The target was a bacterial cytochrome c domain-containing protein.

Target sequence: MIKLLRSKTAIYLLLIVLMTSSYTLINEGPGKRNTTKKAPSPGNIKDSIASQKAFLVAYDVLMSPRCMNCHPKGDVPLQGDDSHLHTQGIIRGNDGKGVYAVKCTSCHQDKNTPGLNMPPGNDPWKLPPADMKMVFEGKSPRELAALMKDPNKNGHKTMAQMVDHVTNDKLVLWGWNPGDGRTLPPLPHDEFAKAFKEWVDKGAYLPAK

Starting minibinder sequence: SILEFFEIAKEFAEIMPPEARKVFLERVADVRELLRMEAVYEGASKEDLDELAESPLLLRKVFEKYGVPFPFDENGEPL

Modelled complex:
Amino acid sequence: MIKLLRSKTAIYLLLIVLMTSSYTLINEGPGKRNTTKKAPSPGNIKDSIASQKAFLVAYDVLMSPRCMNCHPKGDVPLQGDDSHLHTQGIIRGNDGKGVYAVKCTSCHQDKNTPGLNMPPGNDPWKLPPADMKMVFEGKSPRELAALMKDPNKNGHKTMAQMVDHVTNDKLVLWGWNPGDGRTLPPLPHDEFAKAFKEWVDKGAYLPAK
Amino acid sequence: SILEFFEIAKEFAEIMPPEARKVFLERVADVRELLRMEAVYEGASKEDLDELAESPLLLRKVFEKYGVPFPFDENGEPL
């Protein structure tokens, strides 16, 4: 439909159809009175409510340390269940993999290092890149939902690609295998992914706040 | 363009009788929501997204001019 609106001919044809159908709806009964008018879309209101509730469920997971620690406000990753600043002078770098002097892979392997509070690991192990930071830290539900919908801020993803990312991405899945000394997110991964998908399927509406 | 569609819709509304105009404007708001859903699920160009974001402001003026209840908030979300 969006592509059709690049043609003035298609615009006029669609508007003629809408105008013509509007006349037929008002010609019910004698004297051309319309007695059956409906306000727009009760279905949109129900979908909006369901969408917003679903995002609020997903929000609790997104703001947990397992997710938020990789989405810091600044260029220093967060660590631990208390989300304190990463030690060792680590910073994001342009590609999210650290800087030449200290790369993330200098300490983080493709798997968790065994033992209590040992370095976590996954392939890949990185932050979002400097040109697409995707900051969760300090975001309200409404702000975070708006961020995730904006392709200029979400890594140029459609909402279908965002659903696939939270469902299947290896670094997202690491959050449910974080190694000894780190708590799990507040929901099972399948329940999180379902809530995030419900948010999108109901129209990806922004929470009120 | 998306905004061009809604600008021309205003011109159509001006020539319609009040009862038909109300139904027509409600259908125009439904088209706005269909375009938003397409943009959500399939994506859209930056230009189309910017125009879609501006569309509630344009539609609000038209709905208010003719006394038709406007079905969106200031952010373009359903009331």

All structures here were computed, and every verdict on binding is a prediction from the score of a modeled interface, not a measurement.

## Candidate 1: positions 15 and 44

The binder's first mutations were isoleucine 15 to arginine, in helix 1, and alanine 44 to isoleucine, in a loop. Ile15 had no persistent contact with the target, and Ala44 only grazed target Ile2. By the score, the candidate was far inferior to its parent, the starting design. It could not be placed reliably on the target, which those sparse contacts did not explain.

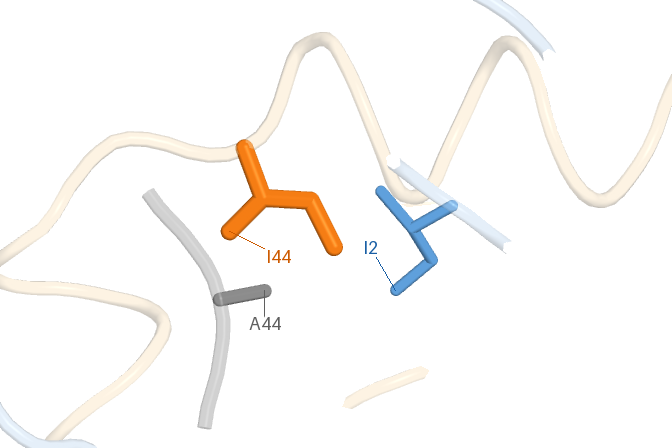
Alanine 44 to isoleucine near target Ile2, with the old side chain gray, the new one orange and the target blue. The close-ups each come from a single predicted structure, whose polar contacts are dashed; the discussion ignores those that don't recur across predictions.

## Candidate 2: positions 4, 35 and 41

Glutamate 4 to aspartate shortened a helix 1 residue salt-bridged to target Lys8. In helix 2, leucine 35 to methionine altered a contact with target Met1, Ile2 and Leu5, and tyrosine 41 to asparagine replaced a residue hydrogen-bonded to the target backbone at Val200 and Asp201. The result was inferior by the score. In a shifted pose, Met35 kept the leucine's partners, but Asn41 instead made a backbone hydrogen bond with target Arg142. Asp4 lost the salt bridge, probably for lack of reach.

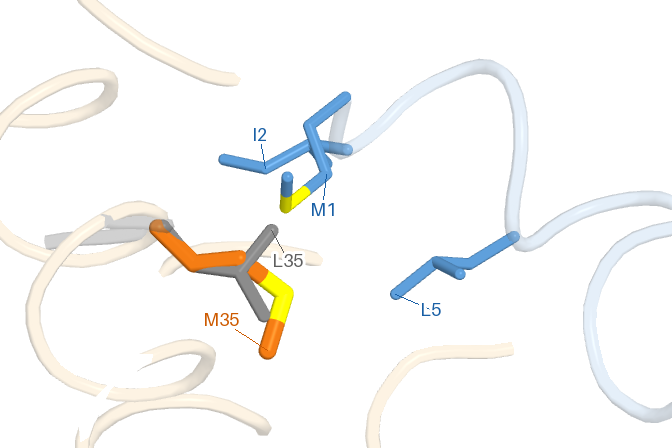
Leucine 35 to methionine beside target Met1, Ile2 and Leu5.

## Candidate 3: positions 9 and 19

Alanine 9 to methionine in helix 1 was paired with glutamate 19 to arginine in helix 2. The old residues rested against target Leu15 and Ile26, respectively. This pair scored as far inferior to the parent and gave no trustworthy pose. Crowding at position 9 or charge reversal at 19 might have been responsible.

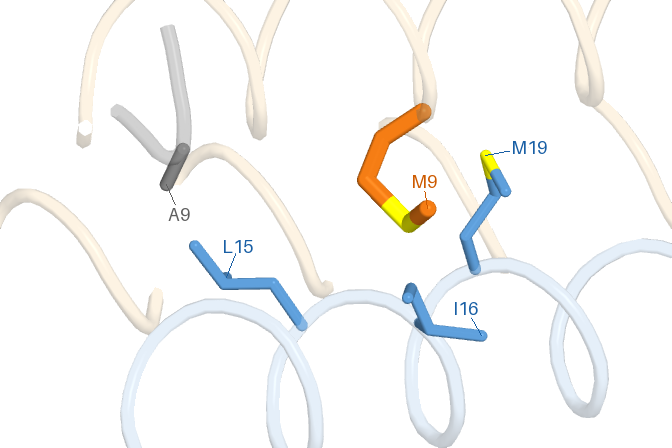
Alanine 9 to methionine with target Leu15, Ile16 and Met19.

## Candidate 4: positions 12, 35 and 55

This candidate combined phenylalanine 12 to methionine, leucine 35 to isoleucine and serine 55 to isoleucine. Phe12 in helix 1 covered target Tyr12, Leu15, Ile16 and Met19, Leu35 met the target's N-terminus, and Ser55 in helix 3 had no regular partner. The score judged the combination inferior. Ile35 retained its neighbors and Ile55 found none, while Met12 reached only target Leu15 and Met19. A flexible chain plausibly covered this hydrophobic helix less well than a broad ring.

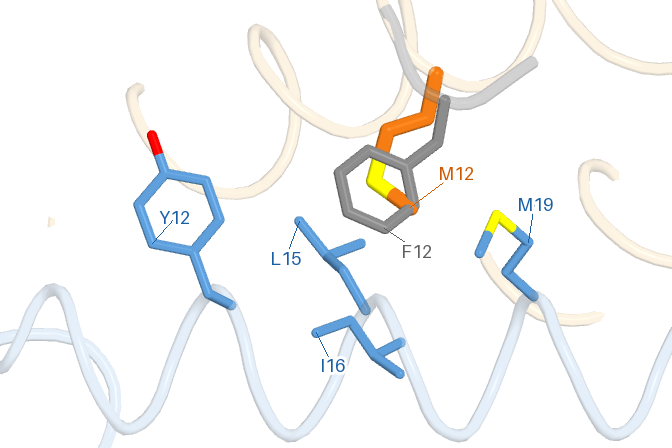
Phenylalanine 12 to methionine against target Tyr12, Leu15, Ile16 and Met19.

## Candidate 5: positions 1, 19 and 77

The mutations were serine 1 to tryptophan, glutamate 19 to tryptophan and glutamate 77 to methionine. Ser1 shared a backbone hydrogen bond with target Leu5, Glu19 touched target Ile26, and Glu77 in the binder's tail lay against target Leu206. The candidate proved far inferior by the score. No dependable pose emerged, so crowding by the large indole rings remained a guess.

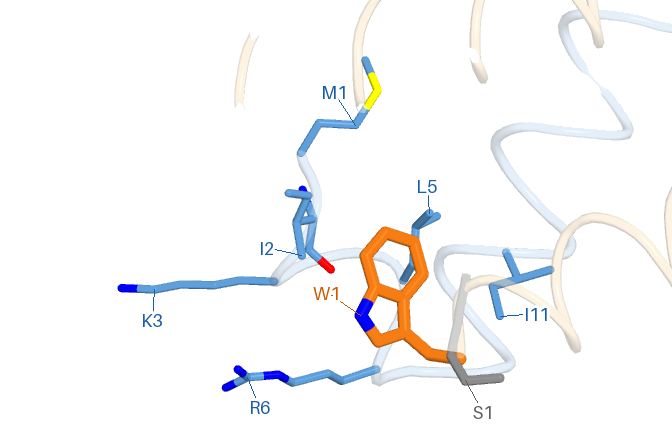
Serine 1 to tryptophan near target Met1, Ile2, Leu5 and Arg6.

## Candidate 6: positions 41 and 48

Tyrosine 41 to phenylalanine removed the hydroxyl that bonded to the backbone of target Val200 and Asp201. Aspartate 48 to glutamate lengthened a helix 3 residue that touched target Ile2 and formed a salt bridge with target Arg6. Though conservative, the mutations were far inferior by the score, leaving the binder's placement uncertain. Either the missing hydroxyl or a displaced carboxylate could have mattered.

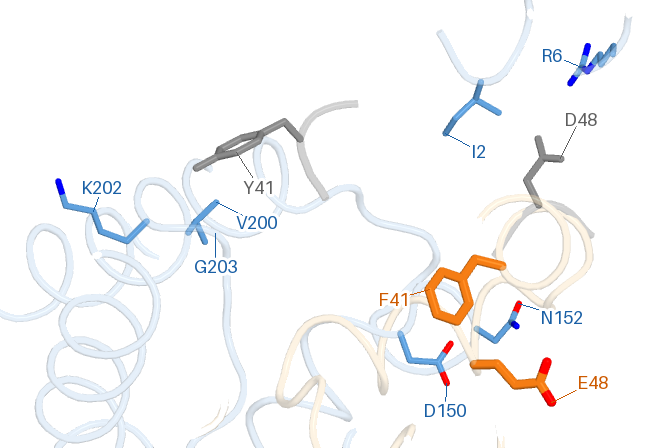
Tyrosine 41 to phenylalanine and aspartate 48 to glutamate, with target residues including Ile2, Arg6 and Val200.

## Candidate 7: positions 8 and 12

Helix 1 received isoleucine 8 to tryptophan and phenylalanine 12 to tyrosine. Both old residues pressed against target Tyr12 and Leu15, and Phe12 also reached target Ile16 and Met19. The score rated this candidate far inferior, and no convincing complex was modeled. Extra bulk or a buried hydroxyl may have suited this nonpolar surface poorly.

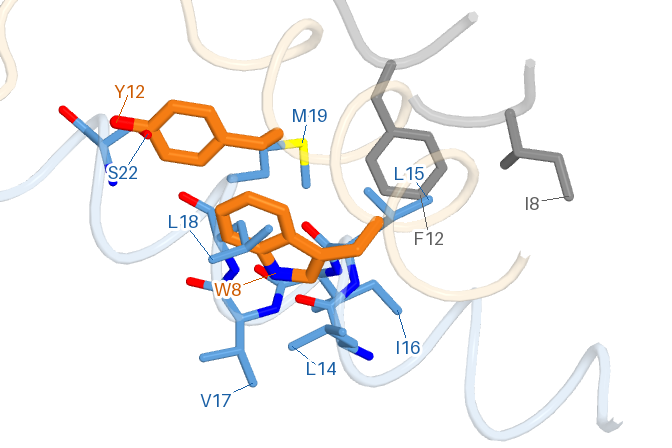
Isoleucine 8 to tryptophan and phenylalanine 12 to tyrosine near target Leu15, Ile16 and Met19.

## Candidate 8: positions 35, 37 and 77

Leucine 35 to arginine came with methionine 37 to isoleucine and glutamate 77 to phenylalanine. Leu35 sat among target Met1, Ile2 and Leu5, nearby Met37 had no lasting contact, and Glu77 touched target Leu206. A far inferior score followed, with no reliable pose. Putting a charge into the hydrophobic N-terminal cluster was a likely cause, though it was not tested alone.

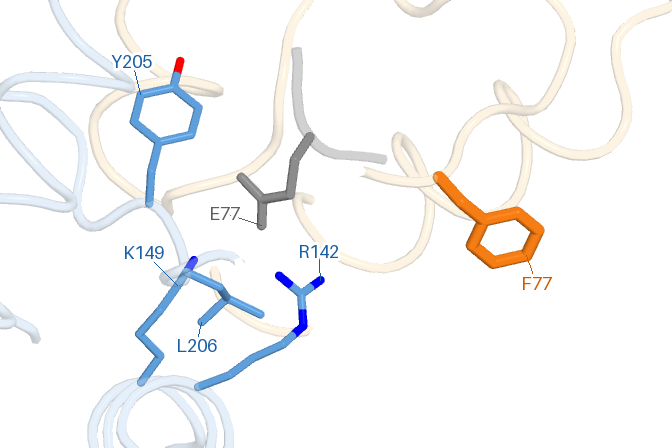
Glutamate 77 to phenylalanine with target Arg142, Lys149, Tyr205 and Leu206.

## Candidate 9: positions 20, 26 and 41

Helix 2 took alanine 20 to leucine, glutamate 26 to valine and tyrosine 41 to lysine. Ala20 lay against target Tyr23, Glu26 brushed target Ala39, and Tyr41 bonded to target Val200 and Asp201. The candidate was inferior to the parent by the score. Leu20 added target Ser22 and Ile26, but the pose moved, Val26 and Lys41 held no stable contacts, and binder Phe12 lost target Met19. Those losses apparently outweighed the new packing.

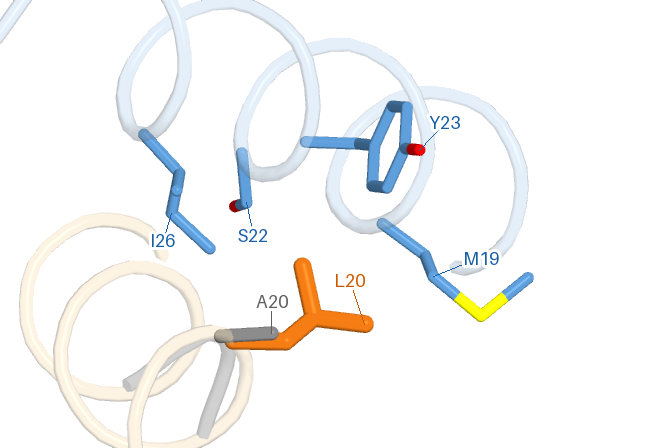
Alanine 20 to leucine among target Met19, Ser22, Tyr23 and Ile26.

## Candidate 10: positions 2 and 19

Isoleucine 2 to valine trimmed a helix 1 residue touching the target's own Ile2, and glutamate 19 to isoleucine changed the partner of target Ile26. On the score, this came out inferior. The binder shifted, with Ile19 still against target Ile26 but Val2 only skimming target Ile2 and Leu5. Valine may have been too short to fill that site.

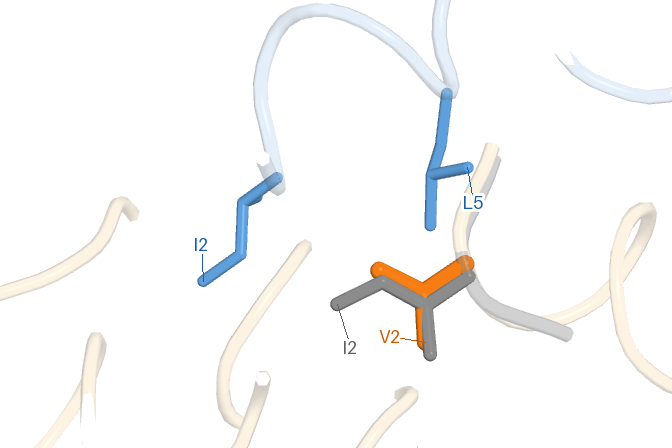
Binder isoleucine 2 to valine beside target Ile2 and Leu5.

## Candidate 11: positions 5, 28 and 46

Each helix received a mutation: phenylalanine 5 to tyrosine, valine 28 to isoleucine and lysine 46 to glutamine. Phe5 nestled among target Leu5, Ile11, Leu14 and Leu15, while Val28 and Lys46 lightly touched target Leu18 and Asn152, respectively. The set earned an inferior score. In an altered pose, Ile28 settled against target Leu18 and Gln46 made only glancing contacts. Tyr5 lost target Leu14, perhaps because its hydroxyl fitted poorly among aliphatic side chains.

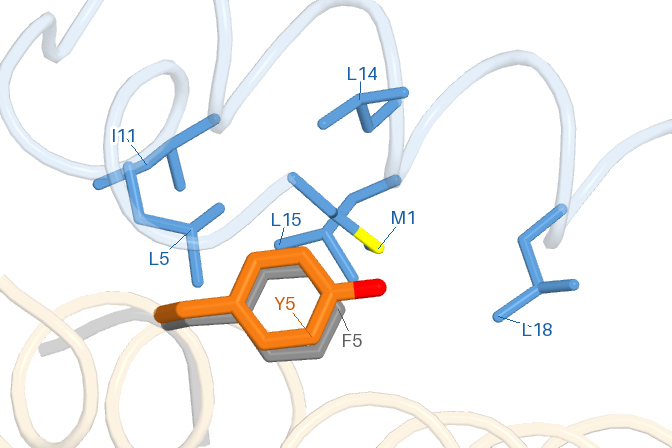
Phenylalanine 5 to tyrosine among target Leu5, Ile11, Leu14 and Leu15.

## Candidate 12: positions 16, 27 and 38

Methionine 16 to isoleucine changed a loop residue lying on target Met19 and Tyr23. In helix 2, arginine 27 to alanine removed a side chain grazing target Leu18, Ser22 and Leu25, and glutamate 38 to tyrosine replaced one hydrogen-bonded to the backbone of target Met1 and Ile2. By the score the candidate was far inferior, and its pose was unresolved. Branching at 16 or bulk at 38 could have disturbed the packing.

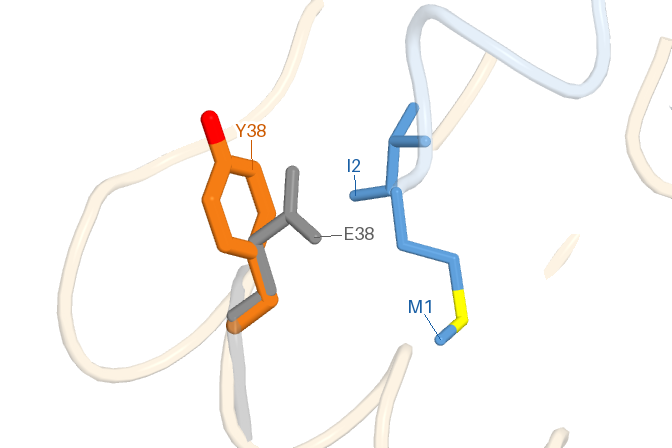
Glutamate 38 to tyrosine next to target Met1 and Ile2.

## Candidate 13: positions 32, 46 and 56

Arginine 32 to tyrosine in helix 2 joined lysine 46 to glutamate and proline 56 to alanine in helix 3. Lys46 brushed target Asn152, and the others had no consistent partners. This candidate was far superior by the score and became the parent.

The binder repositioned. Glu46 formed a salt bridge with target Lys46, Ala56 sat against target Pro40, and Tyr32 just reached target Ile45. Binder Arg36 also left the like-charged target Lys149 and met target Ile49. Better charge pairing probably helped, and removing proline may have eased helix 3, but no single mutation could be credited.

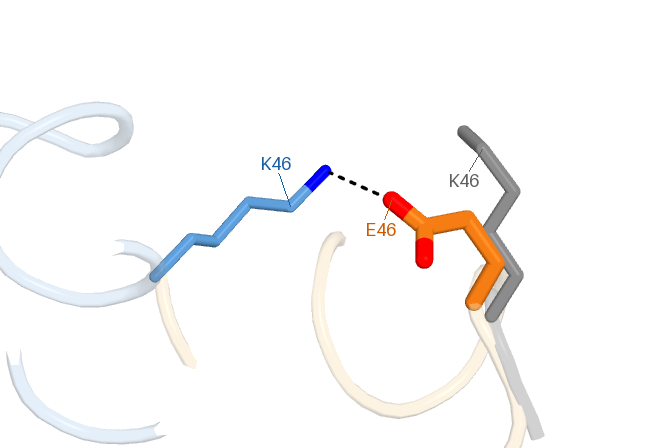
Binder lysine 46 to glutamate with the target's Lys46.

## Candidate 14: positions 38 and 41

The new parent received glutamate 38 to alanine and tyrosine 41 to histidine. Glu38 still bonded to the backbone of target Met1 and Ile2, while Tyr41 now touched target Leu56 and bonded to the backbone of target Ala208 and Lys209. The score found the pair superior, and both were carried forward.

Ala38 kept target Ile2 and His41 kept target Leu56, without those hydrogen bonds. Elsewhere, binder Glu26 gained target Pro30, and binder Arg36 and Asn75 gained hydrogen bonds to target Ser48. The smaller side chains may have let the surrounding interface settle.

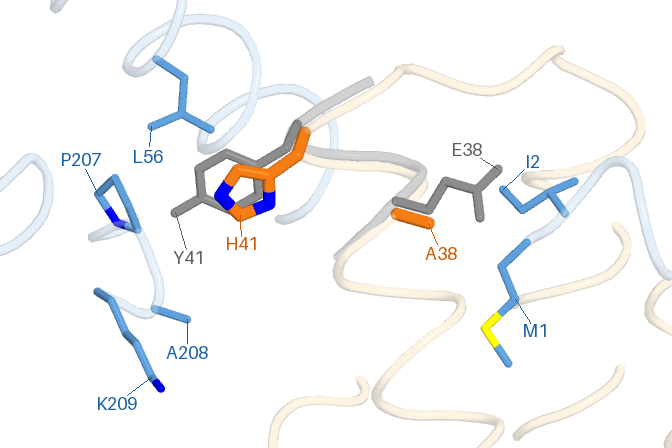
Glutamate 38 to alanine and tyrosine 41 to histidine, with target Met1, Ile2, Leu56, Ala208 and Lys209.

## Candidate 15: positions 32, 36 and 77

Next came tyrosine 32 to phenylalanine, arginine 36 to tyrosine and glutamate 77 to valine. Tyr32 grazed target Ile45, and Glu77 hydrogen-bonded to target Gln52. Arg36 in helix 2 lay on target Ile49 and bonded to target Ser48 and Gln52. Relative to the parent, the score was far inferior.

Phe32 still grazed target Ile45, Tyr36 kept the arginine's partners, and Val77 traded its hydrogen bond for packing against target Tyr205. Binder Ala20, Glu26 and Ala38 lost interactions with target Ser22, Pro30 and Ile2, respectively. This suggested loosening elsewhere, although the contacts did not fully explain so large a drop.

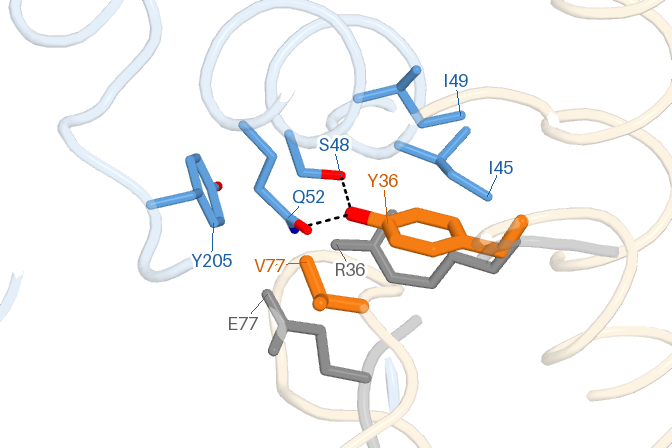
Arginine 36 to tyrosine and glutamate 77 to valine near target Ile45, Ser48, Ile49, Gln52 and Tyr205.

## Candidate 16: positions 8, 36 and 53

Isoleucine 8 to methionine accompanied arginine 36 to serine and alanine 53 to phenylalanine. Ile8 touched target Tyr12 and Leu15, Arg36 engaged target Ser48, Ile49 and Gln52, and Ala53 in helix 3 fitted against target Pro42 and Ile45. The candidate scored as far inferior and lacked a credible pose. Serine may have been too short, or phenylalanine too large.

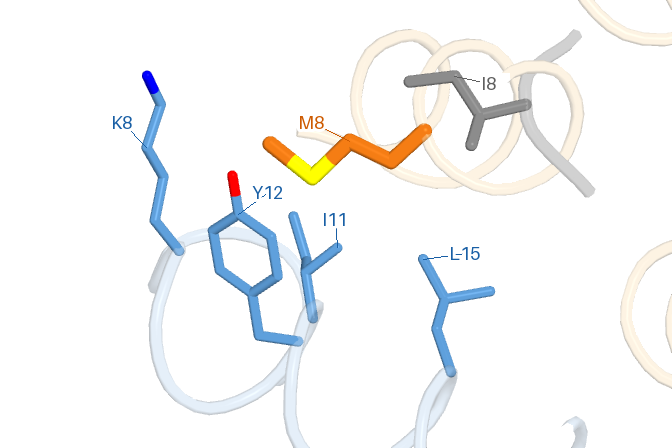
Isoleucine 8 to methionine beside target Lys8, Ile11, Tyr12 and Leu15.

## Candidate 17: positions 5, 9 and 70

The mutations were phenylalanine 5 to arginine, alanine 9 to arginine and phenylalanine 70 to methionine. Phe5 and Ala9 faced the hydrophobic patch around target Leu15, and Phe70 in the tail rested on target Pro40. This design was far inferior by the score and could not be positioned with confidence. Burying positive charges against that patch was the likeliest difficulty.

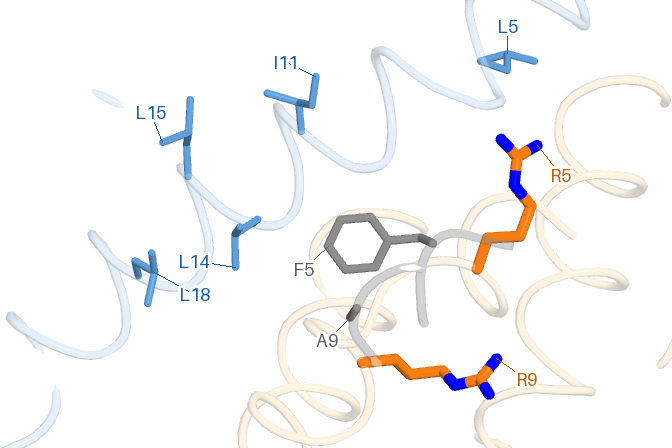
Phenylalanine 5 to arginine and alanine 9 to arginine, with target Leu5, Ile11, Leu14, Leu15 and Leu18.

## The resulting design

Candidate 14 was the best overall, far superior to the start by the score, with a confidently predicted interface. It carried arginine 32 to tyrosine, glutamate 38 to alanine, tyrosine 41 to histidine, lysine 46 to glutamate and proline 56 to alanine.

Final sequence: SILEFFEIAKEFAEIMPPEARKVFLERVADVYELLRMAAVHEGASEEDLDELAESALLLRKVFEKYGVPFPFDENGEPL

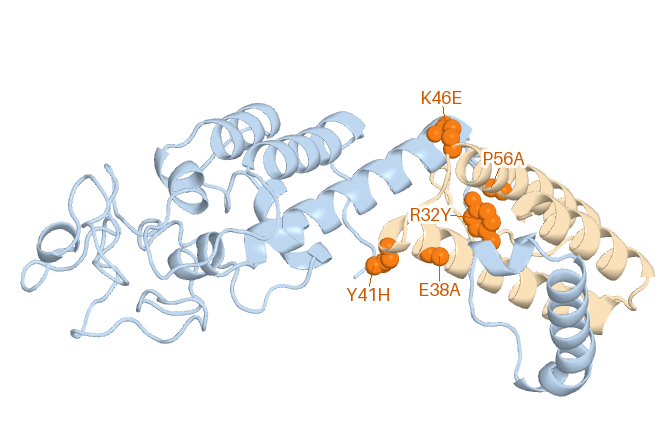
The whole final complex, with the target pale blue, the binder pale orange and side chains that differ from the start as orange spheres.

## What the predictions favored

Because mutations always came in groups, these preferences are inferences. The predictions favored a hydrophobic binder face along the target's N-terminal helical stretch: phenylalanines at 5, 12 and 24, isoleucines at 2 and 8, a small Ala9, Met16 and Leu35. Binder Glu4 bordered that face, pairing with target Lys8.

Against target residues Pro40 to Leu56, the favored binder offered acidic Glu46 and Asp50 to target Lys46, alanines at 53 and 56 to the target's prolines, and Arg36 and Glu77 for hydrogen bonds around target Gln52. In that pose, alanine at binder position 38 and histidine at 41 were together preferred to their larger predecessors.

The predictions argued against adding charge, hydroxyls or bulk to the hydrophobic face, shrinking its anchors, or replacing binder Glu19, Arg36 or Glu77.